Engineer: The site on this Nostoc cupin domain-containing protein mixes greasy side chains with acidic ones. How does a nanobody bury the former without stranding the charges of the latter?

Target: MKKHYCYAIQVNQTPSEEELKDLDIFNYPIWTKEVSDIAQVYDADKLCYFLEGEVLVNPIWGEPVHIKKGDLVTFHAGVSSTWQVKSDVKIHYCYPD

Starting nanobody: QVQLQESGGGLVQPGGSLRLSCAASGRTFSFFSMGWFRQAPGKGREFVASISTSGGSTDYTDSVKGRFTISRDNAKNTMYLQMNNLKPEDTATYYCARPTLGASTKIEENYKHWGQGTQVTVSS

Predicted starting complex, target first:
């Protein structure tokens, strides 16, 4: 069911160097956040590559998601979650659309 | 580097239909918006249609609205252009193309990867 993925968090823990280069992810803006607890809501798909840090993401719908350095993550439009930032994060991000 | 390959072009009479396909290589298709452009002989390449990463949003140049439908199947790494009620002015080489992430899909200069093109000829 294609539209059910609008609420999904998709994690690729082993993105290849070729994929990262093709996505050109390292040329997109960086966002940082210190150890904290924060709420996140996305009204558009967001692609994130985690350069540093560790986060436990607790979506309203679905299972908690552990994210760490090296993970390539898509937060689909409509996801509402809380983040437990366990160590300071540094993230390249873009809105693919 | 992603490779894009169009298929489905041909010769058709006015009022006819064709369906173009664009096959993309690699594992990144679903991350990108995609577009169709066309180039008639002696003219510049023009925007035809674009589609968002999931297919939830589409855009069309005015001259094809209501006649052309863009779609995609991310599981098959394929984009489509259904062309109905074809007119002689639709005669062109049709290109599929992939823009940089997050870029405006109507601007040709944002597209860094292009197929080789497929010919559509609408002749009475």
């Amino acid at each position: 069911m294609k539209k059910h993925y609008c609420y999904a968090i998709q994690v690729n823990q082993t993105p290849s160097e070729e994929e990262l280069k093709d996505l050109d992810i390292f040329n997109y803006p960086i966002w940082t956040k210190e150890v904290s607890d924060i709420a996140q809501v996305y009204d558009a798909d967001k692609l994130c590559y985690f350069l540093e840090g560790e986060v436990l993401v607790n979506p309203i719908w679905g299972e908690p998601v552990h994210i760490k350095k090296g993970d390539l993550v898509t937060f689909h439009a409509g996801v509402s979650s809380t983040w437990q930032v366990k160590s300071d994060v540094k993230i390249h991000y873009c809105y693919p659309d | 580097q992603v490779q894009l390959q169009e298929s489905g072009g041909g010769l058709v009479q006015p009022g006819g239909s064709l369906r173009l396909s664009c096959a993309a290589s690699g594992r990144t298709f679903s991350f990108f918006s995609m577009g169709w452009f066309r180039q008639a002989p002696g003219k510049g390449r023009e925007f035809v249609a674009s589609i968002s990463t999931s297919g939830g949003s589409t855009d069309y140049t005015d001259s094809v609205k209501g006649r052309f439908t863009i779609s995609r199947d991310n599981a098959k790494n394929t984009m489509y252009l259904q062309m109905n009620n074809l007119k002689p002015e639709d005669t062109a080489t049709y290109y599929c193309a992939r823009p940089t992430l997050g870029a405006s899909t109507k601007i040709e200069e944002n597209y860094k990867h292009w197929g080789q093109g497929t010919q559509v000829t609408v002749s009475s």

Analyst: It begins with CDR1 against the target's E19, D22 and L23, and CDR2 and CDR3 near the target's P96 and D97. Numbering is sequential along each chain, not an antibody scheme. Every structure and binding outcome here is a prediction from modelling, not a measurement.

Engineer: What's the verdict on T to R at position 53 with L to F at 101?

Analyst: Unfavorable: much weaker predicted binding. The binder's T53 hydrogen-bonds to the target's D97, and its L101 rests against L23, Y28, C94 and P96. The variant has no reliable placement, so contacts cannot explain the loss.

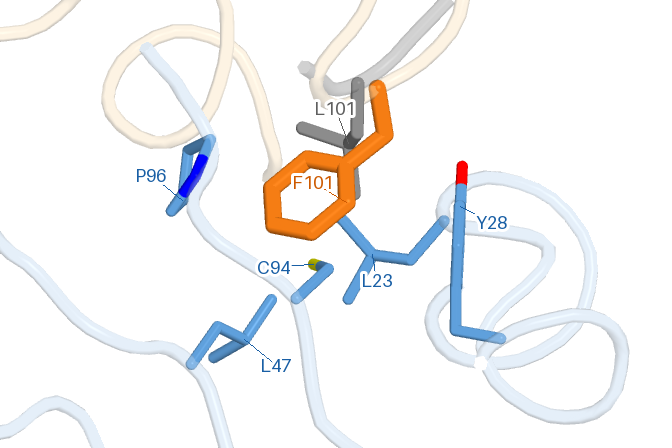
L to F at 101, overlaid on the earlier pose near L23, Y28 and P96, with the old side chain gray, the new orange and target residues blue. Dashes in these pictures mark polar contacts in a single prediction; the discussion ignores those that don't recur across predictions.

Engineer: Are F to A at 31, F to Y at 32, S to A at 52 and L to I at 101 a gain or a loss?

Analyst: A large predicted loss, again without a trustworthy pose. The binder's F31, F32 and L101 all cover the target's L23, while S52 grazes D97. Disturbing that cover may be costly, but no swap can be singled out.

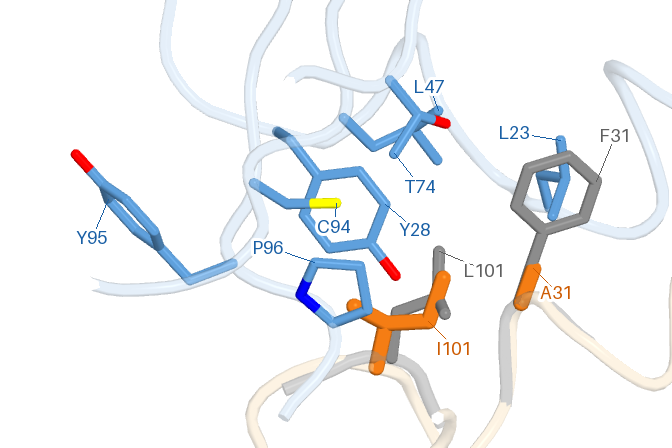
L to I at 101 and F to A at 31, overlaid on the earlier pose near L23, L47 and P96.

Engineer: With S to R at 104, is binding tightened or loosened?

Analyst: Loosened, by the look of the model. Neither side chain at this CDR3 position steadily touches the target. The binder's S33 loses its hydrogen bond to D97, suggesting an indirect effect.

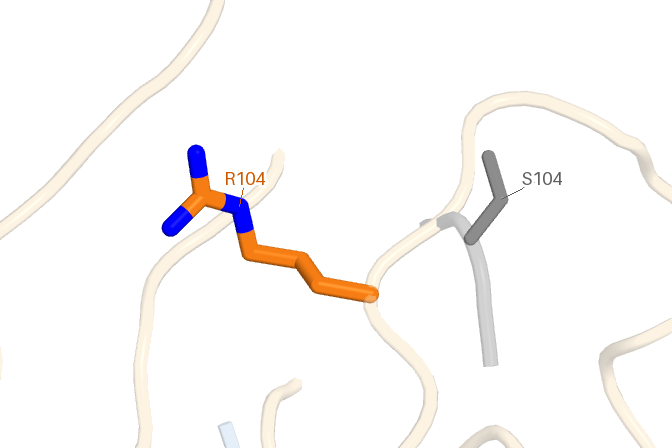
S to R at 104, with the old binder overlaid on the new pose and no target residue close enough to draw.

Engineer: Does S to Y at 30 make the binder less sticky?

Analyst: Yes, less sticky in the prediction. The CDR1 serine has no steady contact, and tyrosine only brushes the target's Q10, which hardly explains the decline.

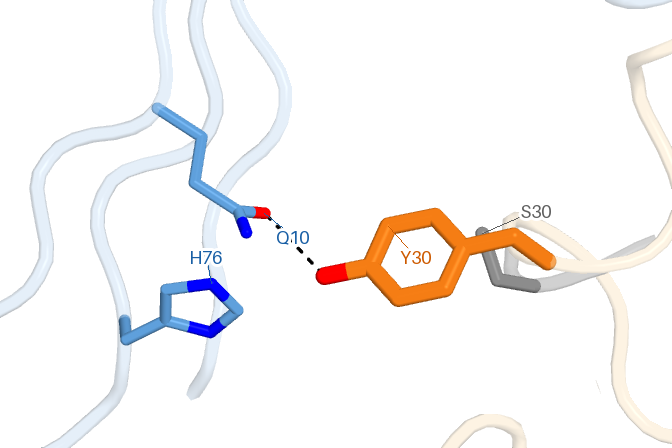
S to Y at 30, beside the target's Q10 and H76.

Engineer: What's the verdict on R to H at 27, T to V at 28, F to Y at 32 and G to K at 102?

Analyst: Unfavorable: far weaker computed binding, with no dependable pose. In the baseline, the binder's R27 salt-bridges to E19, T28 hydrogen-bonds to D22, F32 covers L23, and G102 bonds to the P96 backbone. Histidine is mostly uncharged and valine lacks a hydroxyl, but the cause remains unresolved.

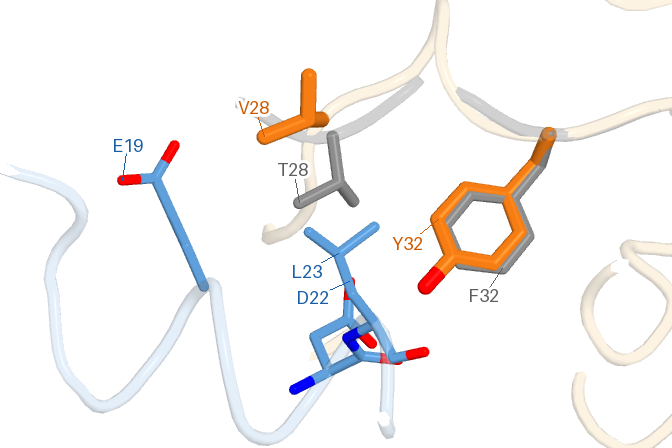
T to V at 28 and F to Y at 32, overlaid on the earlier pose near E19, D22 and L23.

Engineer: Gain or loss for T to L at 28, T to R at 53, L to F at 101 and G to R at 102?

Analyst: A predicted gain, and the new baseline. The pose shifts. The binder's L28 keeps its packing but gives up the D22 hydrogen bond. R53 replaces hydrogen bonds to D97 with salt bridges to D45 and D97, F101 reaches L47, and R102 adds a bond to the Y95 backbone. The swaps at 53 and 101 fared badly as a pair, so their company evidently matters.

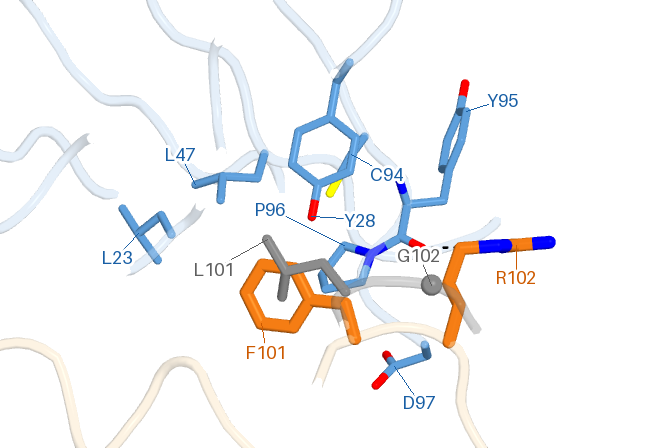
L to F at 101 and G to R at 102, near the target's L47, C94, Y95 and P96.

Engineer: Do F to L at 31 and S to R at 54 tighten or loosen binding?

Analyst: They tighten it in the model, and both carry forward. The binder's L31 retains L23 and L47 but lets go of L72. In CDR2, R54 salt-bridges to D45, where serine had no steady partner. That charge pairing may help, though the swaps are not separated.

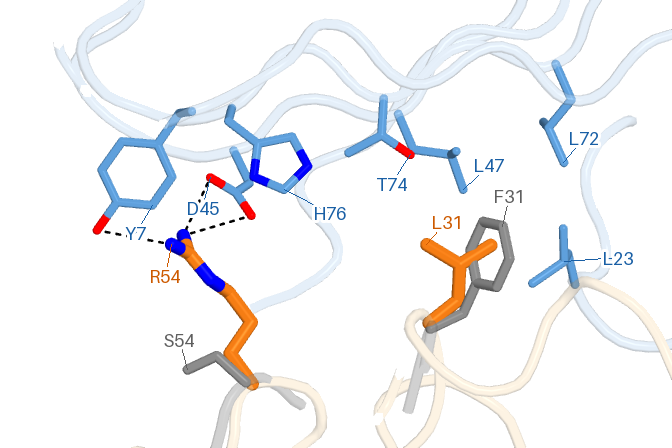
F to L at 31 and S to R at 54, near the target's L23, L47 and D45.

Engineer: Is the binder less sticky with R to W at 102?

Analyst: Yes, far less, as predicted. Tryptophan trades arginine's bond to the Y95 backbone for contacts with the target's Y28 and C94, while the binder's F101 loses L47 and C94. The big ring seems to compete with its neighbor.

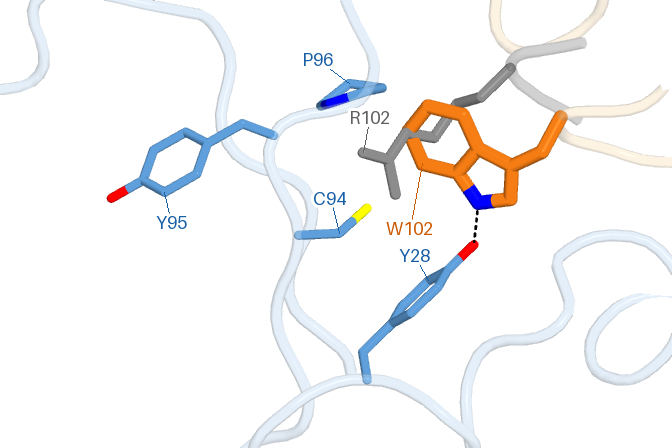
R to W at 102, near the target's Y28, C94, Y95 and P96.

Engineer: And the verdict on F to V at 101?

Analyst: Unfavorable: much weaker modelled binding. Phenylalanine spans the target's L23, Y28, L47, C94 and P96, whereas valine reaches only L23, and the binder's R102 loses its Y95 bond. Valine is probably too short for this hydrophobic patch.

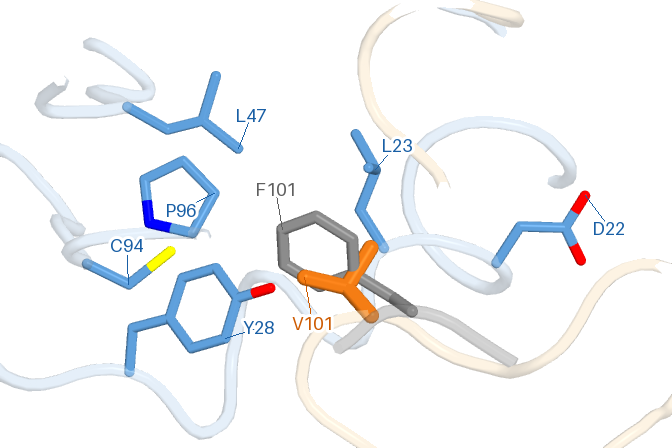
F to V at 101, facing the target's L23, Y28, L47, C94 and P96.

Engineer: Are R to F at 27 and R to P at 53 a gain or a loss?

Analyst: A large computed loss, with no credible pose. The binder's R27 pairs with E19 and bonds to the Q13 and T14 backbone, while R53 pairs with D45 and D97. Neither replacement can form salt bridges, a plausible cause.

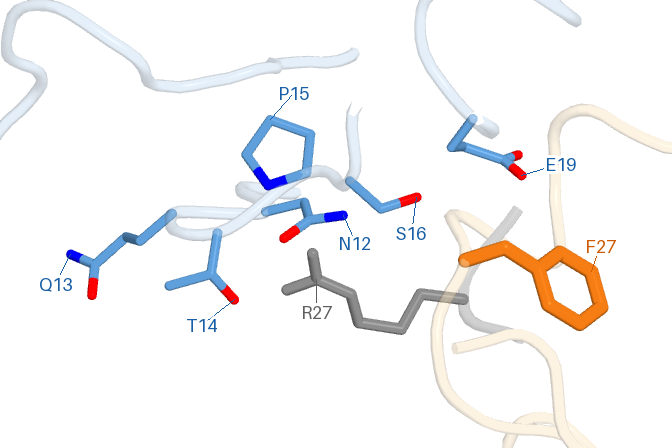
R to F at 27, near the target's Q13, T14 and E19.

Engineer: On the present baseline, does S to Y at 30 tighten or loosen binding?

Analyst: Tightened, by the prediction, so it is kept. Serine only skims the target's Q10, but tyrosine now lies against Q10 and T74 and hydrogen-bonds to N12 and T74. The binder's R27 and L28 also gain packing. The same swap hurt earlier, so the intervening changes presumably bring these partners within reach.

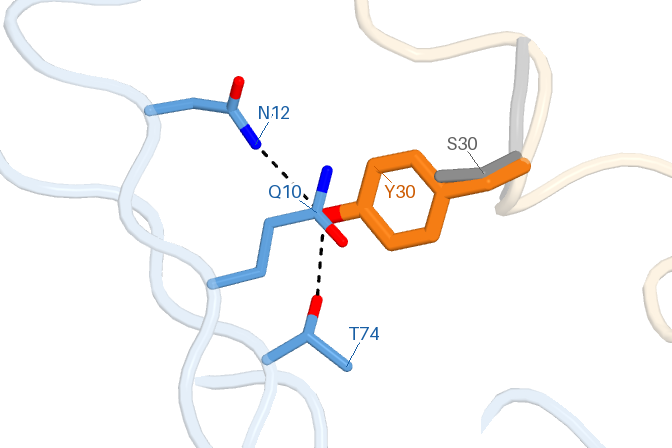
S to Y at 30, beside the target's Q10, N12 and T74.

Engineer: Does F to N at 32 leave the binder less sticky?

Analyst: Yes, much less in the model. Phenylalanine presses against the target's D22 and L23. Asparagine scarcely meets L23, and the binder's L28 loses it too. A small polar group is likely poor cover for leucine, despite new hydrogen bonds elsewhere.

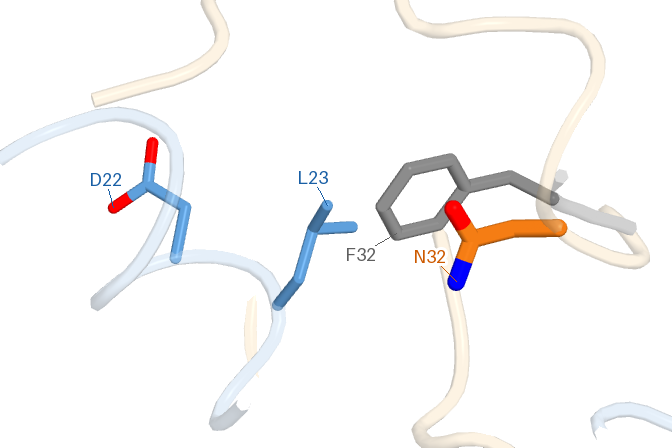
F to N at 32, beside the target's D22 and L23.

Engineer: What's the verdict on L to S at 31?

Analyst: Unfavorable: far weaker predicted binding. Leucine bridges the target's L23 and L47, while serine just grazes L23. The binder's L28 also loses L72, and Y30 its bond to T74, so this leucine may steady the surrounding loop.

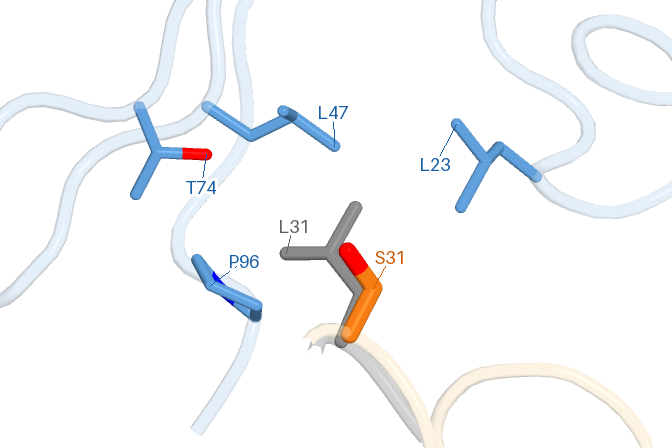
L to S at 31, near the target's L23, L47 and T74.

Engineer: Gain or loss for L to W at 31 with R to G at 53?

Analyst: A large modelled loss. Tryptophan leaves the target's L23 and spreads over D45, K46, L47, T74 and P96, while the binder's F101 loses L47. Glycine forfeits the salt bridges to D45 and D97. Either swap could be responsible, and broader contact does not rescue the pair.

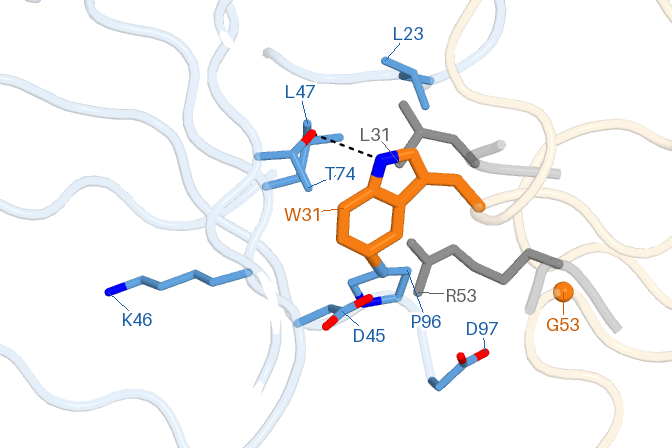
L to W at 31 and R to G at 53, near the target's D45, L47 and D97.

Engineer: With R to F at 98 and R to Y at 102, is binding tightened or loosened?

Analyst: Greatly loosened, the model suggests. In the binder's CDR3, F98 cannot keep the salt bridge to D22. Y102 preserves the Y95 backbone bond but moves onto Y28 and C94, and F101 loses L47. That echoes tryptophan at 102, though the lost charge pair may matter too.

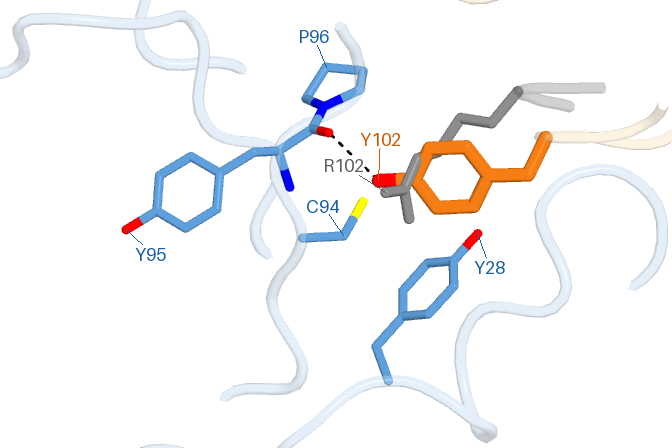
R to Y at 102, near the target's Y28, C94, Y95 and P96.

Engineer: Is the binder less sticky with Y to W at 30 and R to K at 54?

Analyst: Yes, less sticky as computed. Tryptophan keeps the target's Q10 and T74 and adds H76, but lacks tyrosine's hydrogen bonds to N12 and T74. Lysine retains the D45 salt bridge. I suspect the missing hydroxyl, without being able to clear lysine.

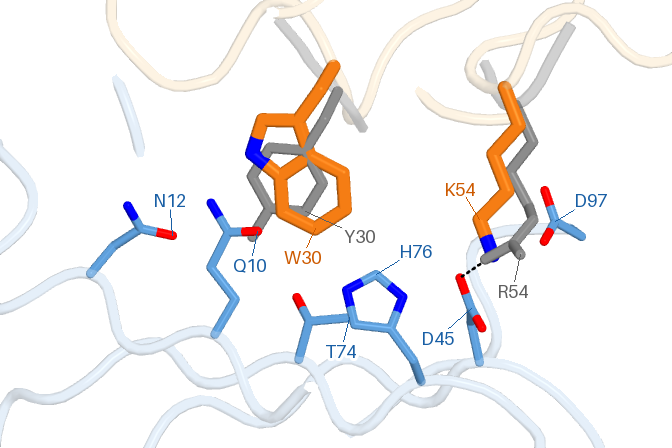
Y to W at 30 and R to K at 54, near the target's N12, T74 and D45.

Engineer: Which design comes out best?

Analyst: The baseline carrying L28, Y30, L31, R53, R54, F101 and R102. It is predicted to bind far better than the start, with a confidently modelled interface.

Final nanobody: QVQLQESGGGLVQPGGSLRLSCAASGRLFYLFSMGWFRQAPGKGREFVASISRRGGSTDYTDSVKGRFTISRDNAKNTMYLQMNNLKPEDTATYYCARPTFRASTKIEENYKHWGQGTQVTVSS

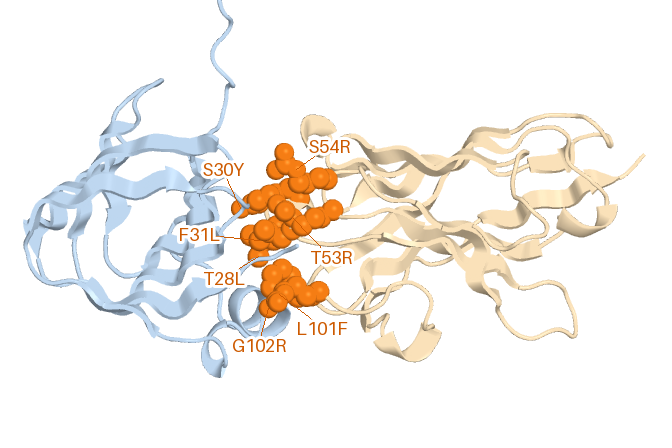
The final complex, with the target pale blue, the binder pale orange and changed side chains as orange spheres.

Engineer: What does this target want from a binder?

Analyst: The predictions favor hydrophobic cover over the target's L23 and L47, supplied by the binder's L28, L31, F32 and F101. Single swaps give the clearest support at 31, 32 and 101. Around that core they favor positive charges facing acids: R27 to E19, R98 to D22, R53 to D45 and D97, and R54 to D45, although these were changed only in combinations. The binder's R102 suits the Y95 backbone, and Y30 suits N12 and T74 once the pose allows it.

They disfavor small or polar replacements in the core, bulky aromatics at 102 beside F101, and removal of the salt-bridging arginines. They also favor judging each swap in context, since its effect can reverse on another baseline.